The target is a bacterial short-chain dehydrogenase/reductase (SDR).

Target sequence: MTLKDQTVLLTGAARGIGQATAVALAERGAHVIGVDLHADDMAETARRVEALGRRFLALEADVADREAVRRVVDEAVAAGGFSVLVNNAGVLPSGPFAKIDFSVWARTIDVDLTGLMALTHAALPHLLAQPRAHIVNIASIAGKFGASGLAAYCAAKHGVVGFSEALRFELRHTRVGVSCICPTMVTTRLIEGVRRSPLVPLARPEDVARAVVRAIEHDLPEVFVPRYMRLLVEVLPAVVPPLFRWLVHRDAAADGWLEARRPLPE

Starting nanobody sequence: EVQLVESGGGVVQPGRSLRLSCAASGFTVKDSAMHWVRQAPGKGLEWIGNIWEDGNTNYNPSLKSLVTISRDDSTNTLYLQMNSLRAEDTAIYYCARVIFGKTSKFYWGKGTLVTVSS

The two are predicted to dock like this:
Amino acid sequence: MTLKDQTVLLTGAARGIGQATAVALAERGAHVIGVDLHADDMAETARRVEALGRRFLALEADVADREAVRRVVDEAVAAGGFSVLVNNAGVLPSGPFAKIDFSVWARTIDVDLTGLMALTHAALPHLLAQPRAHIVNIASIAGKFGASGLAAYCAAKHGVVGFSEALRFELRHTRVGVSCICPTMVTTRLIEGVRRSPLVPLARPEDVARAVVRAIEHDLPEVFVPRYMRLLVEVLPAVVPPLFRWLVHRDAAADGWLEARRPLPE
Amino acid sequence: EVQLVESGGGVVQPGRSLRLSCAASGFTVKDSAMHWVRQAPGKGLEWIGNIWEDGNTNYNPSLKSLVTISRDDSTNTLYLQMNSLRAEDTAIYYCARVIFGKTSKFYWGKGTLVTVSS
Repeated sequence: MTLKDQTVLLTGAARGIGQATAVALAERGAHVIGVDLHADDMAETARRVEALGRRFLALEADVADREAVRRVVDEAVAAGGFSVLVNNAGVLPSGPFAKIDFSVWARTIDVDLTGLMALTHAALPHLLAQPRAHIVNIASIAGKFGASGLAAYCAAKHGVVGFSEALRFELRHTRVGVSCICPTMVTTRLIEGVRRSPLVPLARPEDVARAVVRAIEHDLPEVFVPRYMRLLVEVLPAVVPPLFRWLVHRDAAADGWLEARRPLPE
Repeated sequence: EVQLVESGGGVVQPGRSLRLSCAASGFTVKDSAMHWVRQAPGKGLEWIGNIWEDGNTNYNPSLKSLVTISRDDSTNTLYLQMNSLRAEDTAIYYCARVIFGKTSKFYWGKGTLVTVSS
């Protein structure tokens, strides 16, 4: 679908992938409704979108809060509606599964998976009523394989991949498209202090934002960032599973996330 | 105190026209973006249209030929004119004020029920 003069409801809009995505959407002529935990954190995103002559509306919400999700959809509709939903909000705590309090892992599922599904559920009646609509779910290569120290995150992102596939098929006779974006490690604050694996390339937030725009404009089911990562995390495990397992287990930085013990954001 | 009070709802026959009013207090309607939304039974909110501070209007494309939004600055009142009403237009109609800022603020009326029935 064409993005010019469309309105996009975008979660996690304050920084990183979300900020880059908001700017890329505005460069395509879209208006943005940004959602994040703290509205003040979206001020720079708003400035950049507005500098492009597009509107930015900042809504403060925790996507894991069901009442906040309903309120965000109602407010987005009241402000003129939206035709695109980009589910980008996420958290990425890491560390030893058994030694970190389970509430950290439950929170990860609540934000990265359940909150995404709840917001999609609340938004879908509105999206179905539009002439054309699109849903973009930001997953990860962690939605295709397990990574040490990221058990709950990988579970959430595998759920996002499965949810996206099922929902796209369910909606195949409608004007609502569904895209799943699977980025590798992105150069943001989320990876600070993590020892880097040579098997996992870095991507810039802008690379992910371009993939989001392309997925919407061309109705792409699934996009890897970078694109060649599909060979490593989807094709190789399917065709030669022992080789894939061997490569992952011999990665010298395989425990980078485990060692970093990244906390939930405050 | 900001208040929005919708009125003019009721039972109306198909094919007829109806004008809804939204009386505002605590602010001047021409100084804010003002919106009309509706909620049909068992459905989510549907955006009808808005009027900007400069008087420009935008409408939901599916309703564009059927509705007109206007305001009267002397009475501080927002209007929604609806024409050629159908049973599917049965809903609770709300006016809303949207204020942009670091945290956007929304003010809603209580709504007025429109029932389109023979």

All structures here are computer predictions, and each effect is calculated from the modelled interface rather than measured.

## Design 1: Phe106Lys

Phe106Lys, in the binder's CDR3 loop, has a strongly negative predicted effect. The phenylalanine rests against target Leu57, Leu59, Glu75 and Ala79, whereas the lysine variant cannot be placed reliably on the target. Burying a charge in this largely nonpolar patch is probably costly, even with Glu75 nearby. The starting nanobody remains the parent sequence.

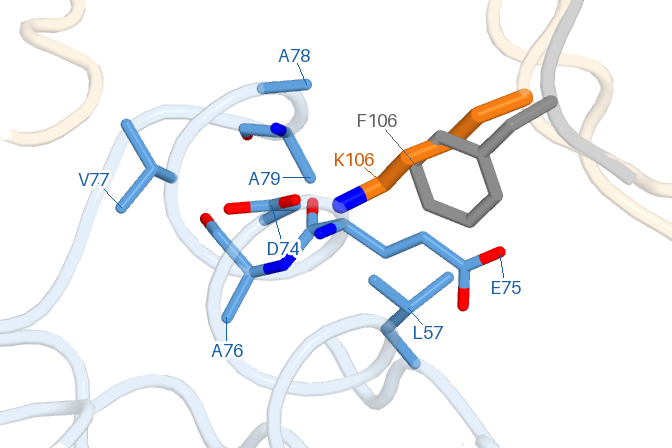
Phe106Lys on the parent's pose near target Leu57, Glu75 and Ala79, with the old side chain gray, the new one orange and target residues blue. In every panel, a dashed line is a polar contact in that particular model; only those that persist from model to model count as bonds in the text.

## Design 2: Phe106Tyr

For Phe106Tyr, the predicted effect is strongly negative, and the change is dropped. Tyrosine adds only a hydroxyl to the ring that meets target Leu57, Leu59, Glu75 and Ala79, yet no dependable complex emerges. The site may have little tolerance for extra length or polarity.

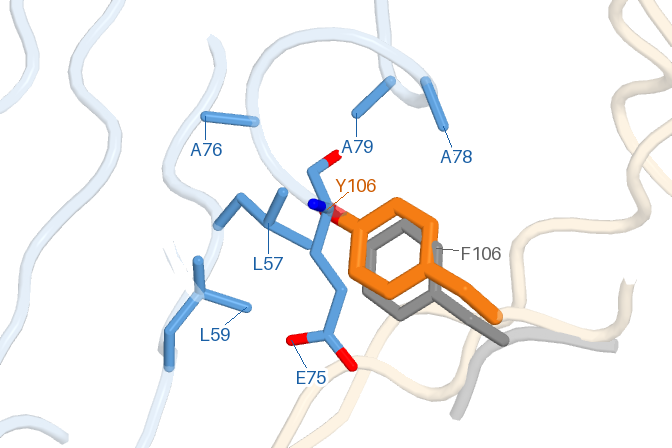
Phe106Tyr on the parent's pose, beside target Leu57, Leu59, Glu75 and Ala79.

## Design 3: Lys102Phe

Lys102Phe, also in CDR3, gives a positive predicted effect. The lysine only grazes target Ala39, Asp40 and Ala58, while phenylalanine settles against Ala43 in a target helix. Next door, binder Gly101 gains backbone hydrogen bonds with the target strand at Phe56 and Ala58. A nonpolar side chain plausibly suits the alanine-rich helix face better than a charged one. This design becomes the parent sequence.

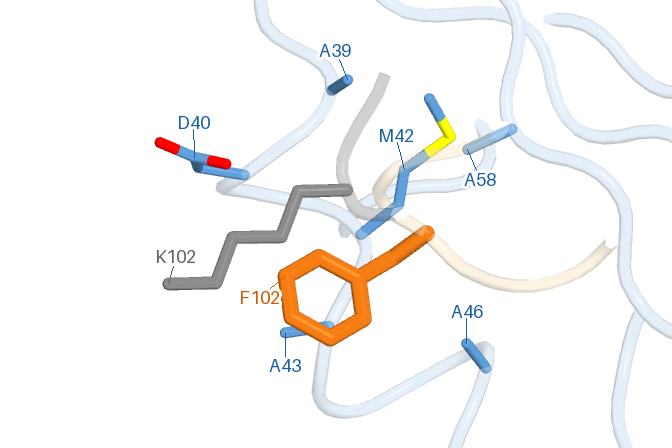
Lys102Phe beside target Ala39, Asp40, Ala43 and Ala58.

## Design 4: Trp52Glu

In CDR2, Trp52Glu leaves the prediction essentially unchanged. Tryptophan lies against target Arg55, which glutamate hardly reaches. Attraction between the opposite charges may make up for the lost packing, although no salt bridge appears. The parent sequence keeps Trp52.

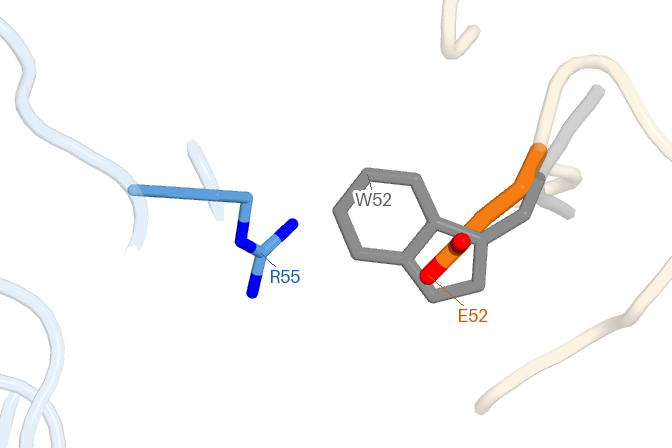
Trp52Glu next to target Arg55.

## Design 5: Phe106Ile

The predicted effect of Phe106Ile is strongly positive. Of the ring's target partners, Leu57, Leu59, Glu75 and Ala79, isoleucine retains only Glu75. In the binder's framework, Trp108 gains contact with target Asp74, while Trp47 loses target Val77.

These contacts alone do not explain so large a gain. One reading, consistent with the lysine and tyrosine results, is that a compact nonpolar residue fits more comfortably against this target helix. Ile106 joins Phe102 in the parent sequence.

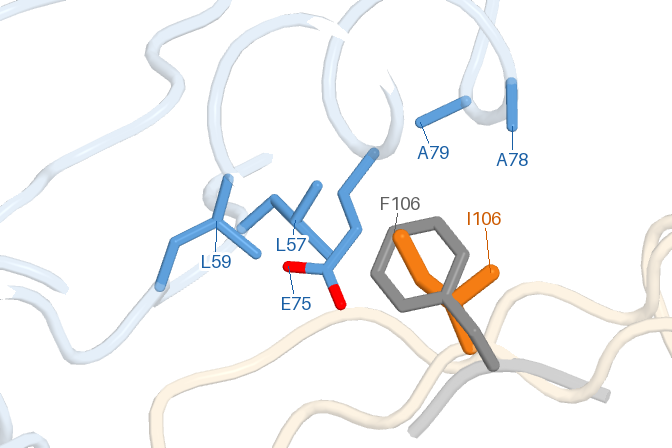
Phe106Ile among target Leu57, Leu59, Glu75, Ala78 and Ala79.

## Design 6: Gly101Met

Gly101Met in CDR3 is strongly negative in its predicted effect. The parent's glycine forms backbone hydrogen bonds with target Phe56 and Ala58, but the variant has no trustworthy bound arrangement. A side chain here may crowd the target or prevent a backbone shape that glycine adopts easily. Gly101 stays.

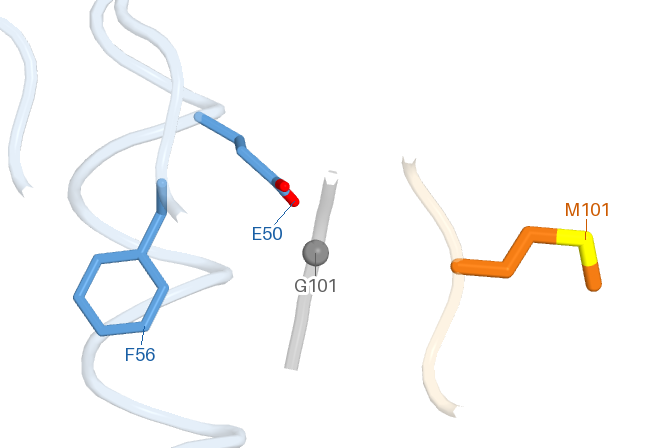
Gly101Met on the parent's pose, near target Glu50 and Phe56.

## Design 7: Phe100Ser

A large negative predicted effect follows from Phe100Ser. This CDR3 ring leans on target Arg55 and Leu57, whereas serine merely brushes Phe56 and Leu57. Binder Ser104 picks up contact with target Ala58, apparently too little to compensate. Serine is probably too small and polar to cover this part of the strand, and Phe100 is retained.

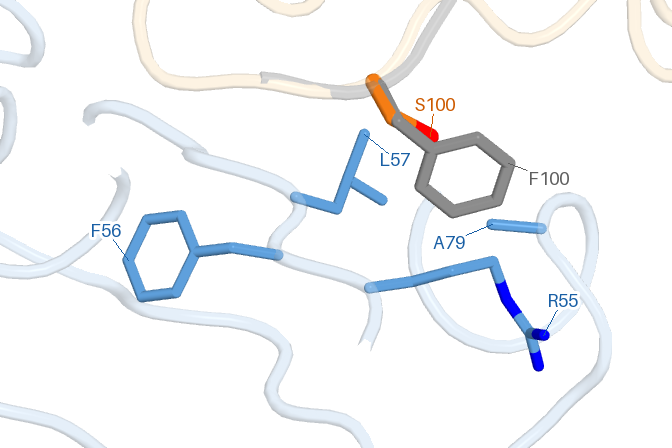
Phe100Ser with target Arg55, Phe56, Leu57 and Ala79.

## Design 8: Thr103Pro

With Thr103Pro in CDR3, the predicted effect is positive. Threonine has no consistent target partner, while proline meets target Ala39, as binder Phe102 now does too. Binder Trp47 regains target Val77, and binder Phe100 trades target Arg55 for Phe56.

The gain comes even though binder Gly101 loses its backbone hydrogen bonds to target Phe56 and Ala58. Proline restricts the backbone and may hold the loop in a shape that packs better against the helix. Pro103 is carried forward with Phe102 and Ile106.

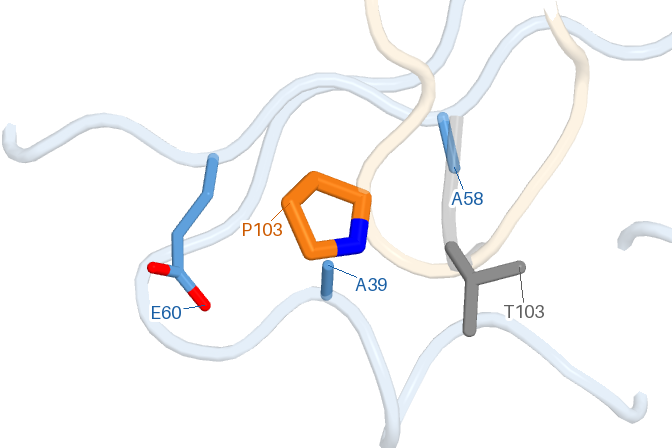
Thr103Pro near target Ala39, Ala58 and Glu60, with the previous binder overlaid on the new pose.

## Design 9: Pro103Gly

Pro103Gly has a negative predicted effect. Glycine gives up proline's contact with target Ala39, and binder Phe102 comes away from target Ala39, Met42 and Ala46. Binder Phe100 and Ser104 gain packing with target Arg55 and Ala58 respectively, and binder Gly101 recovers its hydrogen bond to target Phe56. A more flexible loop seems to exchange helix contacts for less useful ones along the strand. The parent sequence is unchanged.

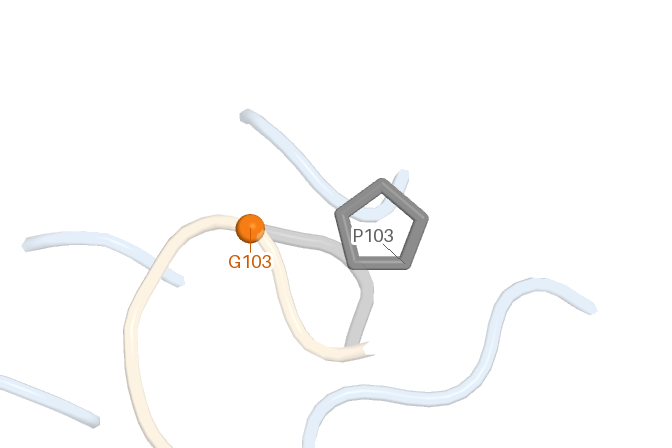
Pro103Gly with the parent overlaid on the new pose and no target residue close enough to draw.

## Design 10: Pro103Ile

Pro103Ile produces a strongly negative predicted effect and is set aside. Proline sits against target Ala39, but the isoleucine variant's placement is too uncertain for contacts to be assigned. Nonpolar character alone appears insufficient, which fits a role for proline in shaping the loop.

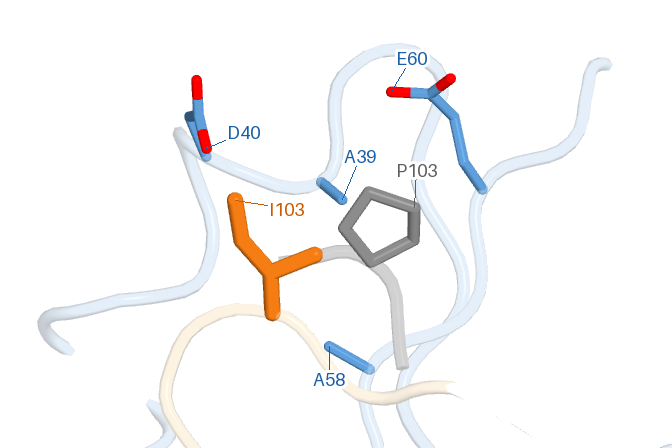
Pro103Ile on the parent's pose, near target Ala39, Asp40, Ala58 and Glu60.

## Design 11: Pro103Tyr

The predicted effect of Pro103Tyr is sharply negative. Tyrosine loses the contact with target Ala39 and only skims Asp40. The rest of the loop responds as it does to glycine: binder Phe102 leaves target Ala39, Met42 and Ala46, and the same contacts form along the strand. The contacts do not show why tyrosine fares worse than glycine, though its bulk may be hard to accommodate. Pro103 remains.

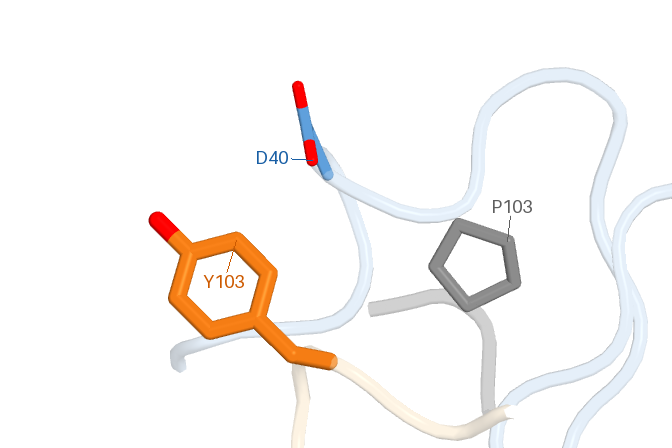
Pro103Tyr beside target Asp40, with the parent overlaid on the new pose.

## Design 12: Pro103Val

For Pro103Val, the predicted effect is large and negative. Valine is close to proline in size, yet it yields no reliable complex in which to look for the contact with target Ala39. This suggests that proline's ring, which ties back into the backbone, matters more than its volume. The parent sequence keeps proline.

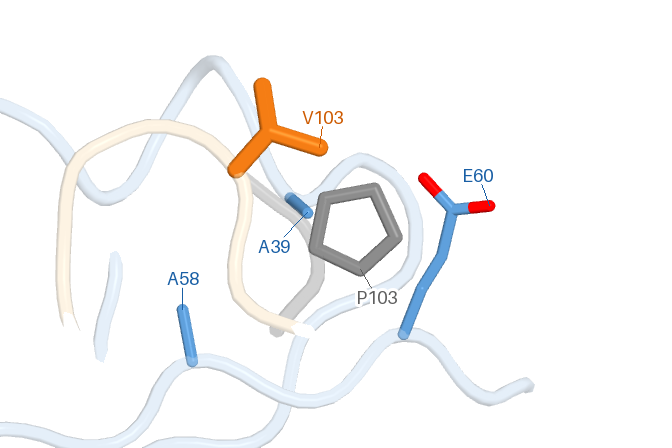
Pro103Val on the parent's pose, near target Ala39, Ala58 and Glu60.

## Design 13: Trp52Gln

Trp52Gln in CDR2 brings a negative predicted effect. Glutamine does not sustain tryptophan's contact with target Arg55. Binder Trp47 also loses target Val77, and binder Phe102 loses target Met42 and Ala46. In return, binder Phe100 reaches target Arg55, and the backbone of binder Gly101 hydrogen-bonds to target Glu50 and Phe56.

Unlike glutamate, glutamine has no charge to offset the lost packing, which might explain the difference, but the two changes are made in different parent sequences. Trp52 stays.

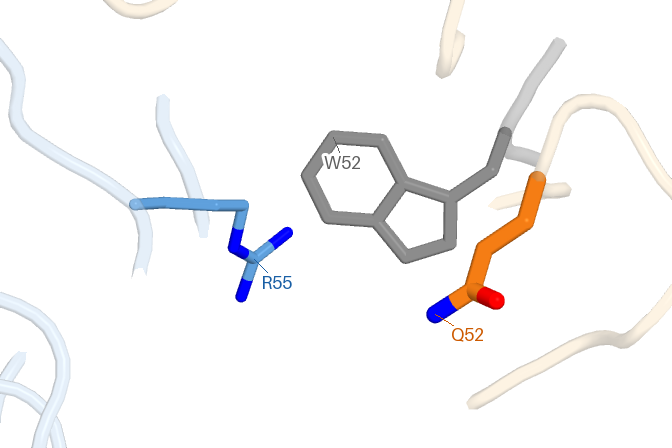
Trp52Gln next to target Arg55.

## Design 14: Ser104Gly

The predicted effect of Ser104Gly in CDR3 is roughly neutral. Serine touches target Leu57 and hydrogen-bonds to the backbone of target Ala58 through both its side chain and its own backbone. Glycine keeps only the bond between backbones, suggesting that the side chain adds little. The change is not adopted.

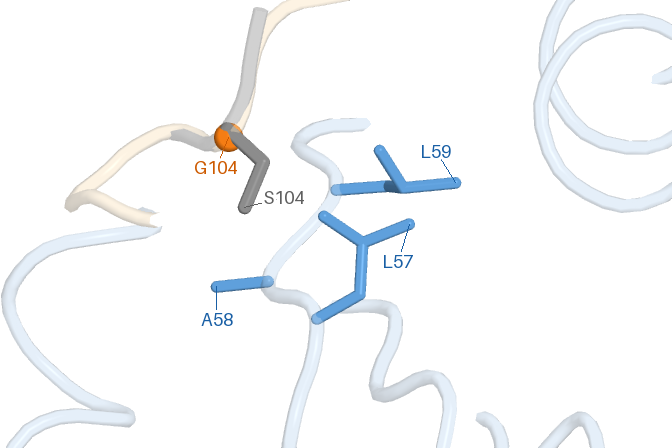
Ser104Gly alongside target Leu57, Ala58 and Leu59.

## Design 15: Phe102Leu

Phe102Leu makes little predicted difference. Phenylalanine spreads over target Ala39, Asp40, Met42, Ala43, Ala46 and Ala58, while leucine holds only Ala43. Binder Pro103 loses target Ala39, and binder Ser104 swaps its backbone-to-backbone bond with target Ala58 for packing there. Binder Phe100 gains target Arg55, and binder Gly101 bonds to the backbone of target Phe56.

These gains may balance the losses, or nonpolar contact at Ala43 may supply most of this position's benefit. The parent sequence retains Phe102.

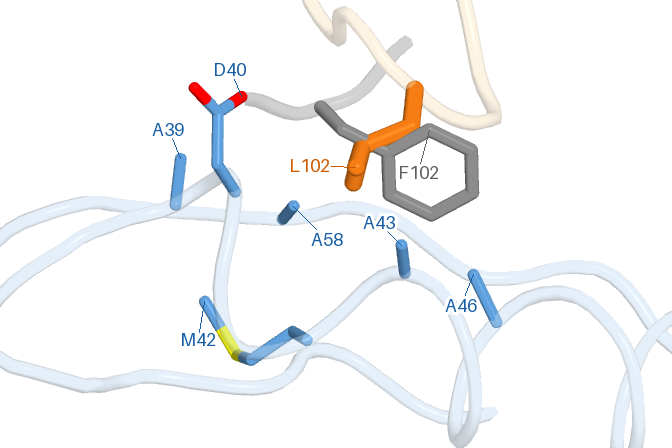
Phe102Leu near target Ala39, Met42, Ala43 and Ala46, with the parent overlaid on the new pose.

## The resulting sequence

Design 8 ranks best overall. It carries Lys102Phe, Thr103Pro and Phe106Ile, its interface is modelled with confidence, and its predicted effect relative to the start is strongly positive.

Final sequence: EVQLVESGGGVVQPGRSLRLSCAASGFTVKDSAMHWVRQAPGKGLEWIGNIWEDGNTNYNPSLKSLVTISRDDSTNTLYLQMNSLRAEDTAIYYCARVIFGFPSKIYWGKGTLVTVSS

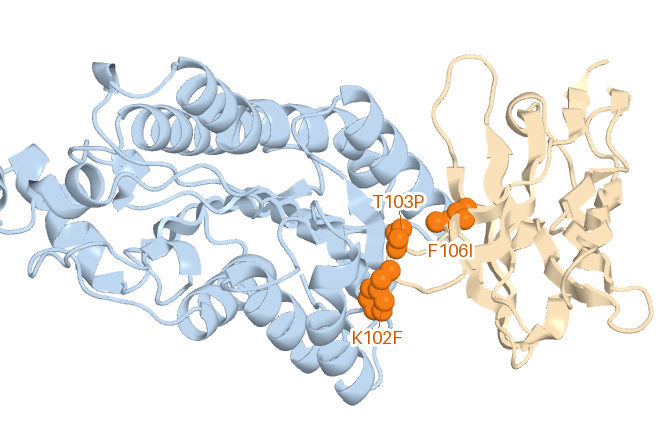
The whole final complex, with the target pale blue, the binder pale orange and the side chains that differ from the start as orange spheres.

## What the predictions favor

The predictions favor a largely nonpolar CDR3 that covers the target strand around Phe56 to Ala58 and reaches the helices on either side. In the binder, that means a large hydrophobic residue such as phenylalanine at 100, glycine at 101, phenylalanine or leucine at 102, proline at 103 and a compact isoleucine at 106. Position 104 pairs with the target backbone as either serine or glycine. Opposite target Arg55, binder position 52 favors tryptophan, with glutamate comparable in an earlier parent sequence.

Binder His35, Val37, Leu45, Trp47, Val98 and Trp108 complete the interface against the target stretch from Asp74 to Gly80, mostly through packing, with His35 also hydrogen-bonding to the backbone of target Ala78. Their tolerance for change is untested.

The predictions argue against lysine or tyrosine at binder position 106, serine at 100, methionine at 101, lysine at 102, glutamine at 52 and every tested alternative to Pro103. Fit and loop shape appear to matter more for this target than simply adding contacts.